A binder for this target, the cytotoxic translational repressor of a bacterial toxin-antitoxin system, faces a mixed chemical problem. The site joins a strand to neighbouring helices and places hydrophobic side chains beside charged ones, so burying the former risks taking water away from the latter. The binder here is a nanobody, numbered sequentially along its chain. All structures and outcomes below come from a structural model and, though plausible, have not been checked by experiment.

Target sequence: MPAKVPPFKLQFETIFLESYSRLKPTEQKVIDKAVRRLTTNPRHPSLAIHKAKNAEGKYAEGGNDVFIAYASKSLRVTFEYGPKPGMIAFRNCGYHETCERKI

Starting nanobody: QVQLVESGGGLVQAGGSLRLSCAASGITLSNYFGAWYRQDPGKQRALVARIFWIDIAEYDDSVKGRFTISRDNAKNTVHLQMNSLKPEDTAVYYCNAFNYRNLQNYWGQGTQVTVSS

The two are predicted to dock like this:
């Protein structure tokens, strides 16, 4: 089936991919859904996106802000906008305590 | 052993179409990044199209609207539909699969695409 082209280009940090690979398949599906929502509609209410208070991002394009999105009650995705306009850089994912420890 | 086998390359006139196929064994492509790269003589391989494990695609700007990457999970294949071909599309095209668990790239042997004017 042809893949969809979302309005954002995607970048995945190595830590994100490592954390993702350690999740159970059912948890990975939850993360997948959140990533798709982020890339198509970051204003989706279920994401409950908020700015991380104690983290500094890599990219000035996103104001050096790091954001946290809910994938579920227990699972999180962290990201920033950048490095260029129209891009999302996914930083980490996983259970909220673990993910926020290595945001 | 992981193996990627490309097919579908060849000679075509400008304006024509080709469909490249990449069959994988030893891995399940739906769990990998799939991609097509091209290589011009004397240059490094350049990304043409990528499909993420979540079925989202990215394209080099020069091929947007003309090329479509897709995945067939039942056949464990990745495809590149190449329409409106131009002489500058002439290159060796490589299938690539990225294993995000061990950060390894797997490559096919390449298939020649030649577009005559």
């Amino acid at each position: 089936m042809p893949a969809k082209v979302p309005p954002f280009k995607l970048q995945f940090e190595t830590i994100f991919l490592e954390s993702y690979s350690r999740l159970k398949p059912t948890e990975q599906k939850v993360i997948d859904k959140a990533v798709r929502r982020l890339t198509t509609n970051p204003r989706h209410p279920s994401l409950a996106i908020h700015k991380a208070k104690n983290a500094e991002g890599k990219y000035a394009e996103g104001g050096n802000d790091v954001f946290i999105a809910y994938a579920s009650k227990s699972l999180r995705v962290t990201f920033e906008y950048g490095p260029k306009p129209g891009m999302i850089a996914f930083r980490n994912c996983g259970y909220h305590e673990t993910c926020e420890r290595k945001i | 052993q992981v193996q990627l086998v490309e097919s579908g390359g060849g000679l075509v006139q400008a304006g024509g179409s080709l469909r490249l196929s990449c069959a994988a064994s030893g891995i399940t492509l739906s769990n990998y990044f799939g991609a097509w790269y091209r290589q011009d003589p004397g240059k490094q391989r350049a990304l043409v199209a990528r499909i993420f494990w979540i079925d989202i695609a990215e394209y080099d700007d020069s091929v947007k609207g003309r090329f479509t990457i897709s995945r067939d999970n039942a056949k464990n294949t990745v495809h590149l539909q190449m329409n409106s071909l131009k002489p500058e599309d002439t290159a060796v095209y490589y299938c690539n699969a990225f294993n995000y668990r061990n950060l390894q790239n797997y490559w096919g042997q390449g298939t020649q695409v030649t577009v005559s004017s």

At the start, the binder's CDR2 loop lies against the target's strand residues K9, L10 and F12 and reaches helical residues including Y20, D32, V35 and R36. CDR3 meets the target's L17, Y20 and S21. Each variant is built on and compared with the best design so far, the incumbent.

## Variant 1: Y100I

Y100I alters a CDR3 tyrosine that packs against the target's L17 and Y20. The substitution is predicted to tighten binding and is carried forward. Isoleucine keeps both contacts, and the binder's L103 now reaches the target's L17 and E18. A compact aliphatic side chain may let the loop settle closer to the helix.

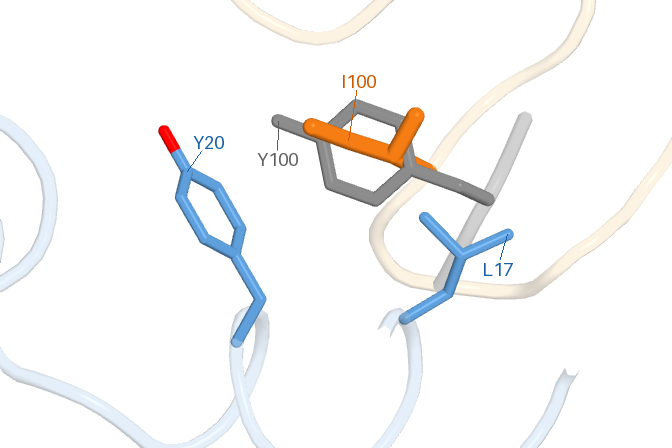
Y100I beside target L17 and Y20, with the old side chain gray, the new one orange and target residues blue. The close-ups each come from a single predicted structure, whose polar contacts are dashed; only those that persist from model to model count as bonds in the text.

## Variant 2: F52V and E58L

F52V and E58L both fall in CDR2. F52 rests on the target's L10 and F12, while E58 lies against target K9 and hydrogen-bonds to the L10 backbone. The prediction is that binding falls sharply, and the pair is discarded. The model finds no reliable binding arrangement. Valine offers less hydrophobic surface and leucine has no side-chain hydrogen-bonding group, so either could be responsible.

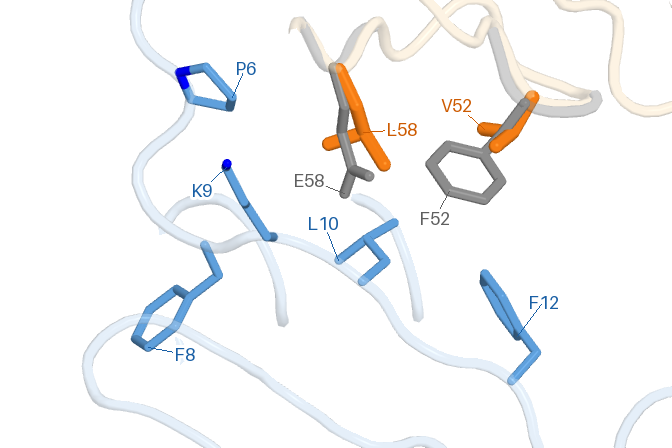
F52V and E58L laid onto the earlier design's pose, with target K9, L10 and F12.

## Variant 3: I56F and A57W

I56F and A57W enlarge adjacent CDR2 residues, of which I56 contacts the target's R36 and A57 only grazes its P6. According to the model, this variant binds less well than the incumbent, which stays. F56 adds contacts with target P6, L10 and T39, W57 packs and hydrogen-bonds at target K4, and binder D61 forms a salt bridge with target K9. However, binder E58 loses its hold on the strand. The added bulk may displace the loop, although the two effects cannot be separated.

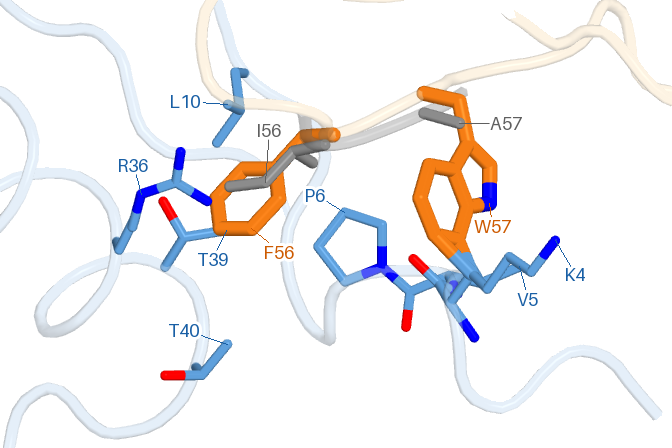
I56F and A57W with target K4, P6, L10, R36 and T39.

## Variant 4: E58N

E58N shortens and neutralizes the glutamate that meets the target's K9 and L10 backbone. The modelled interface is likely about as good as the incumbent's, and the substitution is not adopted here. Asparagine preserves both interactions. Binder Y59 and D61 gain a backbone hydrogen bond and a salt bridge, respectively, with target K9, while binder L103 leaves target E18. A negative charge at 58 appears dispensable.

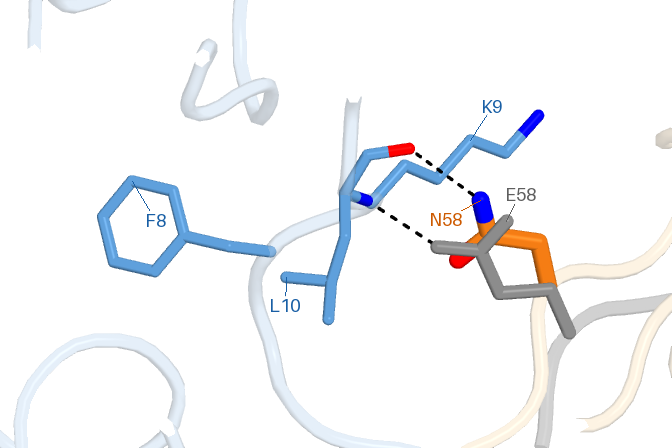
E58N beside target F8, K9 and L10.

## Variant 5: E58Q and N105H

E58Q places a longer amide at the same strand-facing position, and N105H changes a CDR3 residue with no lasting target contact. Together they are expected to leave binding about unchanged, so the incumbent stands. Q58 keeps the hydrogen bond and packs against target K9 and L10, while H105 remains uninvolved. The salt bridge from binder D61 returns, but binder I100 loses target L17. Either amide seems able to stand in for glutamate.

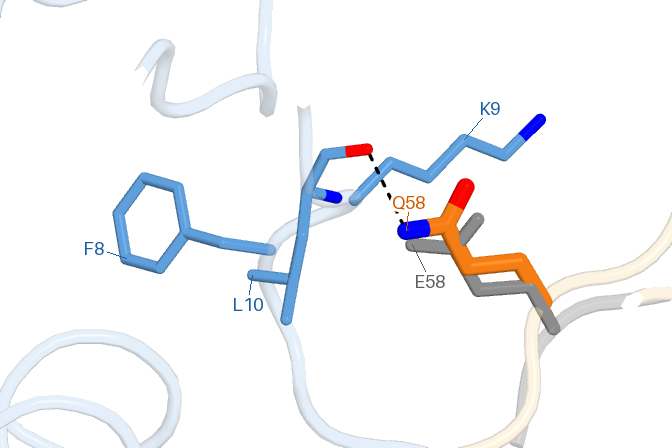
E58Q beside target F8, K9 and L10.

## Variant 6: F52K and I54L

F52K replaces the ring lying on the target's L10 and F12. I54L reshapes a CDR2 side chain that packs against target D32, V35 and R36, at a position whose backbone also hydrogen-bonds to R36. Predicted binding drops steeply, and neither is kept. No dependable pose emerges. Pressing a charged lysine onto a hydrophobic patch is a plausible cause, but leucine's different branching may contribute.

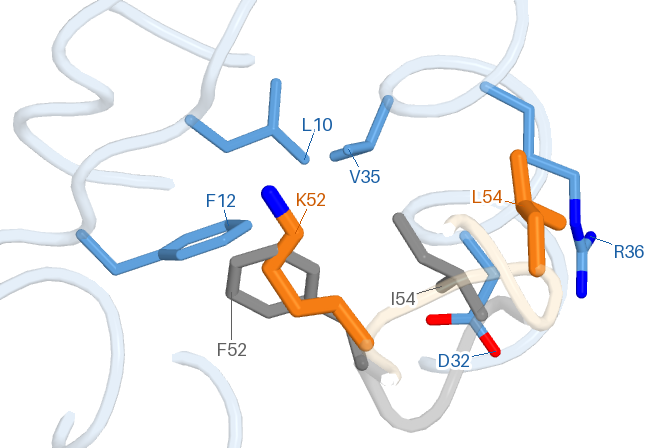
F52K and I54L laid onto the earlier design's pose, with target L10, F12, D32, V35 and R36.

## Variant 7: I56Y

I56Y introduces a phenol where the binder's isoleucine touches the target's R36. The model has this variant binding far less well than the incumbent, and it is set aside. The complex cannot be placed with confidence. Taken with variant 3, this suggests that an aromatic ring fits position 56 poorly.

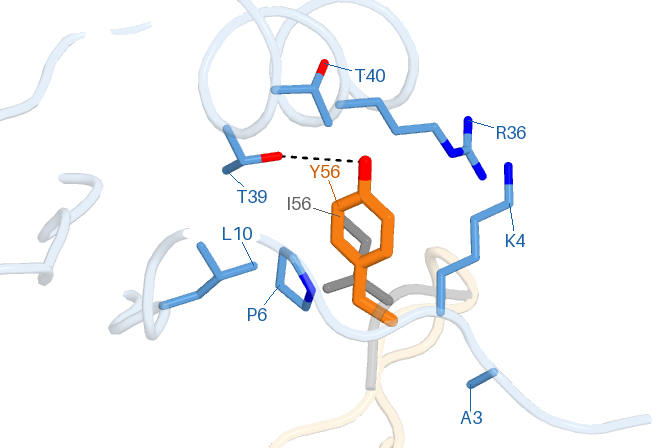
I56Y with target P6, L10, R36 and T39.

## Variant 8: E58N and L103M

E58N returns at the position facing target K9 and L10, now with L103M in CDR3, where leucine contacts target L17 and E18. The predicted interface is likely better than the incumbent's, and both substitutions are carried forward. N58 behaves as before, with binder Y59 and D61 again engaging target K9, while M103 extends its contacts to target T14. Since E58N alone was neutral, the flexible methionine probably supplies the gain, possibly in cooperation with the asparagine.

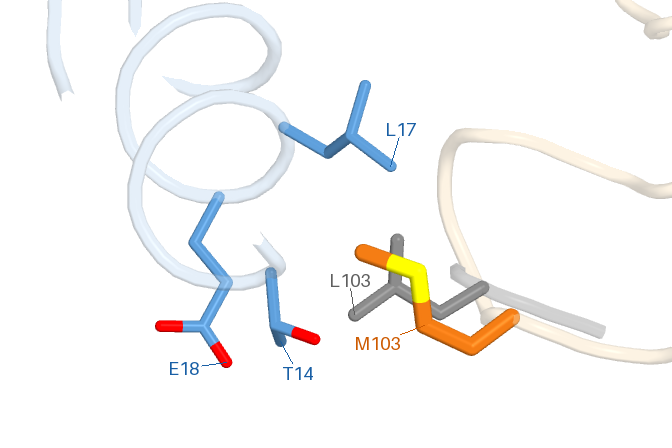
L103M with target T14, L17 and E18.

## Variant 9: F33I and A57P

F33I removes a CDR1 ring that packs on the target's F12 and L17, and A57P changes a CDR2 alanine that brushes its V5 and P6. The pair is predicted to strengthen binding and joins the incumbent. Neither new residue holds a steady target contact, and binder Y59 loses target V5, so the contacts do not explain the gain. Proline might stiffen CDR2, or isoleucine relieve crowding, but neither is tested alone.

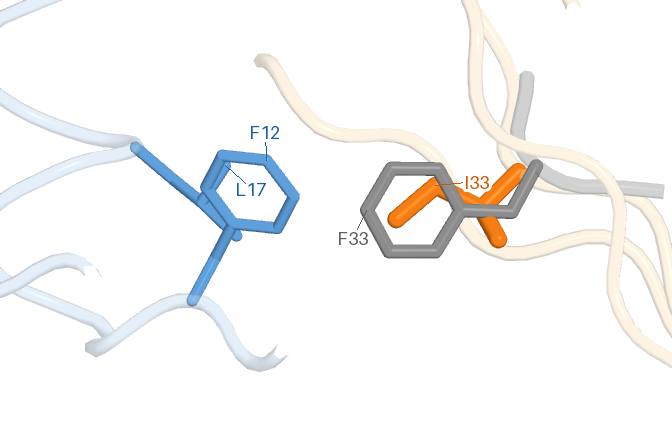
F33I with target F12 and L17.

## Variant 10: F98L

F98L shrinks a CDR3 residue that lies against the target's L17. Binding is forecast to fall, and phenylalanine is retained. Leucine makes no persistent contact, and binder I100 loses both its packing on target L17 and a backbone hydrogen bond to target S21. The ring probably helps position the loop as well as covering the target's leucine.

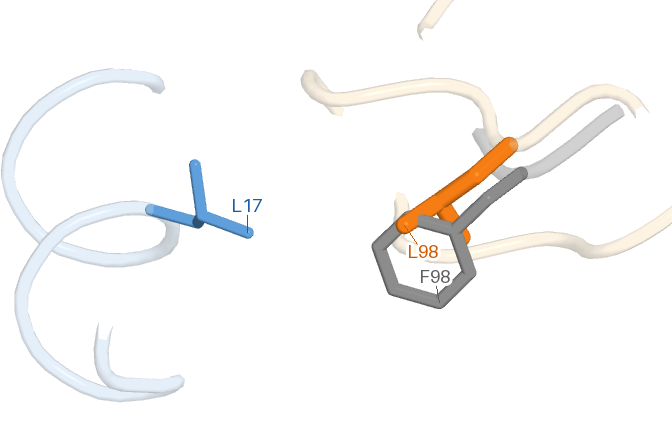
F98L beside target L17.

## Variant 11: Y59W and I100H

Y59W enlarges a CDR2 residue whose backbone hydrogen-bonds to the target's K9. I100H changes the CDR3 residue that contacts target L17, Y20 and S21. By the model's estimate, this variant binds much less well than the incumbent, and it is dropped. W59 scarcely reaches K9, H100 keeps only L17, and binder W53 loses target F16. A bulky indole could disturb the strand contact and a polar imidazole may suit the helix poorly, but their shares are unknown.

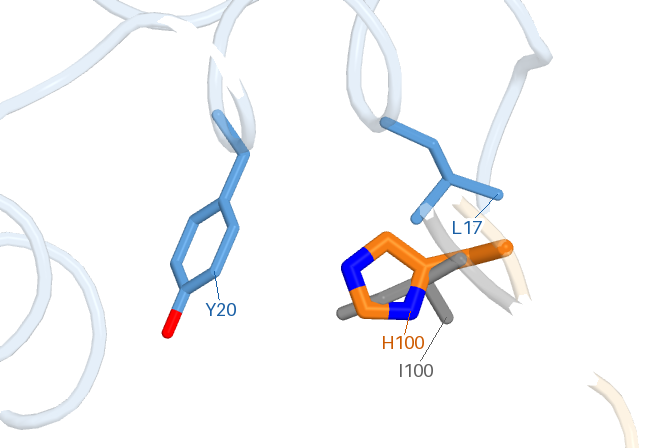
I100H with target L17 and Y20.

## Variant 12: N58Y

N58Y replaces the binder amide that packs against target K9 and hydrogen-bonds to the L10 backbone. The computed interface is likely far poorer than the incumbent's, so asparagine remains. No convincing pose is found. Glutamate, asparagine and glutamine all make this bond, whereas tyrosine's hydroxyl, at the end of a large rigid ring, probably cannot adopt the same geometry.

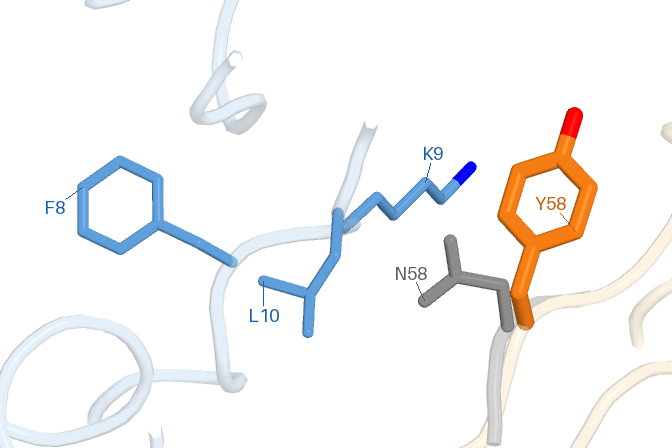
N58Y with target F8, K9 and L10.

## Variant 13: Y59F

Y59F removes the hydroxyl from the binder residue whose backbone bonds to target K9. The substitution is expected to preserve binding and is not taken up. F59 makes the same hydrogen bond, which suggests that the main chain does the work here and the hydroxyl adds little.

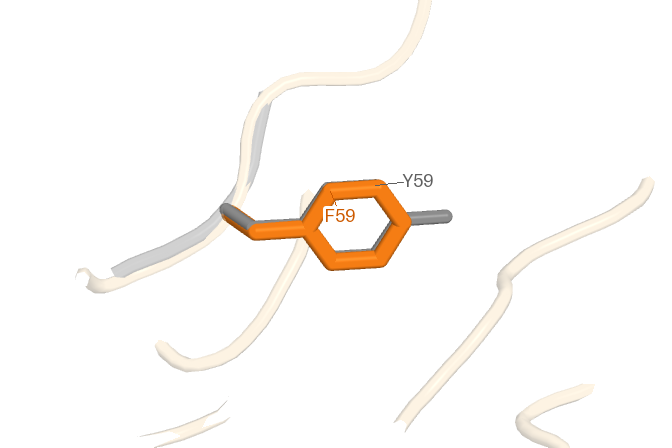
Y59F, with no target residue close enough to be drawn.

## Variant 14: N31K and R101K

N31K changes a CDR1 residue without stable target contact, and R101K a CDR3 residue that only skims the target's S21. Predicted binding rises, and both are carried forward. K31 still has no steady partner and K101 still only skims S21, leaving the improvement unexplained by contacts. The added positive charge might act at longer range, but neither substitution can be credited separately.

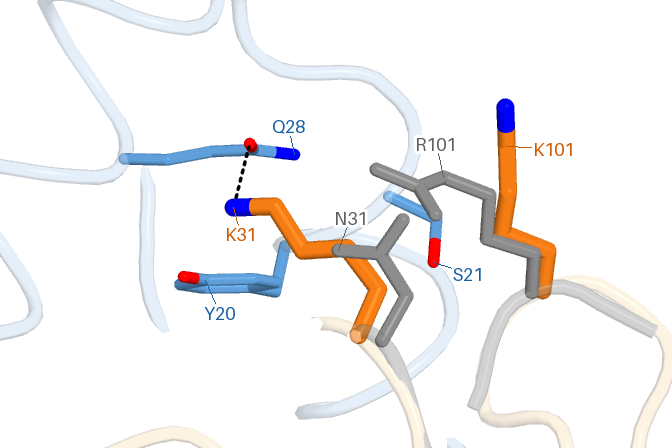
N31K and R101K with target Y20, S21 and Q28.

## Variant 15: F52Y and I54V

F52Y adds a hydroxyl to the ring on target L10 and F12, while I54V trims the side chain on target D32, V35 and R36. The model has this variant binding less well than the incumbent, which is kept. Both residues retain their partners, and Y52 adds a hydrogen bond to the target's L10 backbone. Burying the hydroxyl or losing a methyl group could each outweigh that bond.

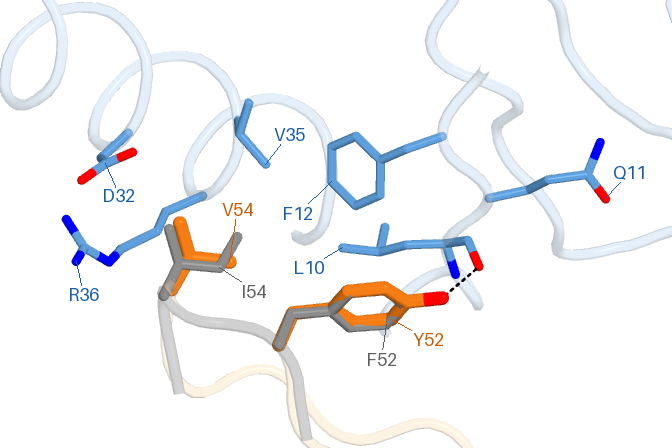
F52Y and I54V with target L10, F12, D32, V35 and R36.

## Variant 16: F52Y

F52Y now stands alone, again altering the contact with target L10 and F12. The predicted interface is likely worse than the incumbent's, and phenylalanine stays. The packing and the extra backbone hydrogen bond recur, but the bond apparently fails to repay the cost of desolvating or accommodating the hydroxyl. F52Y could therefore account for the previous result, leaving the effect of I54V unresolved.

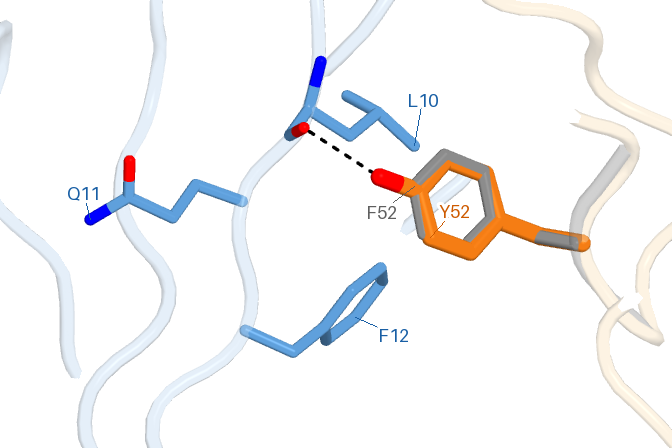
F52Y with target L10, Q11 and F12.

## What the target asks of a binder

The best design overall is variant 14, which carries N31K, F33I, A57P, E58N, Y100I, R101K and L103M. It has a confidently modelled interface and is predicted to bind far better than the starting nanobody.

Final nanobody: QVQLVESGGGLVQAGGSLRLSCAASGITLSKYIGAWYRQDPGKQRALVARIFWIDIPNYDDSVKGRFTISRDNAKNTVHLQMNSLKPEDTAVYYCNAFNIKNMQNYWGQGTQVTVSS

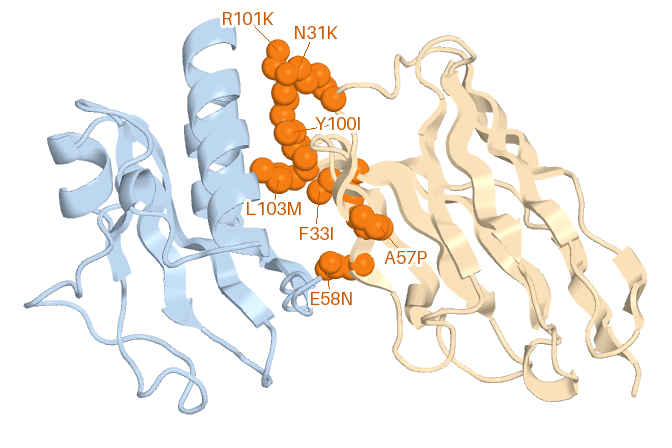
The final complex, with the target pale blue, the binder pale orange and side chains that differ from the start as orange spheres.

The predictions favor a largely hydrophobic CDR2 with a few well-placed polar groups. Binder position 52 is best served by phenylalanine on target L10 and F12. Binder W53, never varied, packs on target F12, F16, L17 and Y20 and hydrogen-bonds to Y20 and D32. Isoleucines at 54 and 56 cover the region around target V35, R36 and T39. Along the strand, position 58 calls for a modest polar side chain that can bond to the target's L10 backbone, while 59 bonds to target K9 through its main chain and accepts tyrosine or phenylalanine.

In CDR3, the predictions favor nonpolar side chains around target L17: phenylalanine at 98, isoleucine at 100 and probably methionine at 103. They argue against tyrosine at 52, 56 or 58 and against leucine at 98. Valine or lysine at 52, phenylalanine at 56, tryptophan at 57 or 59, leucine at 54 or 58 and histidine at 100 are also suspect, though each appears only in a paired substitution. Extra contacts do not ensure better predicted binding, and are best avoided when they bury a hydroxyl in the hydrophobic patch or pull CDR2 off the strand.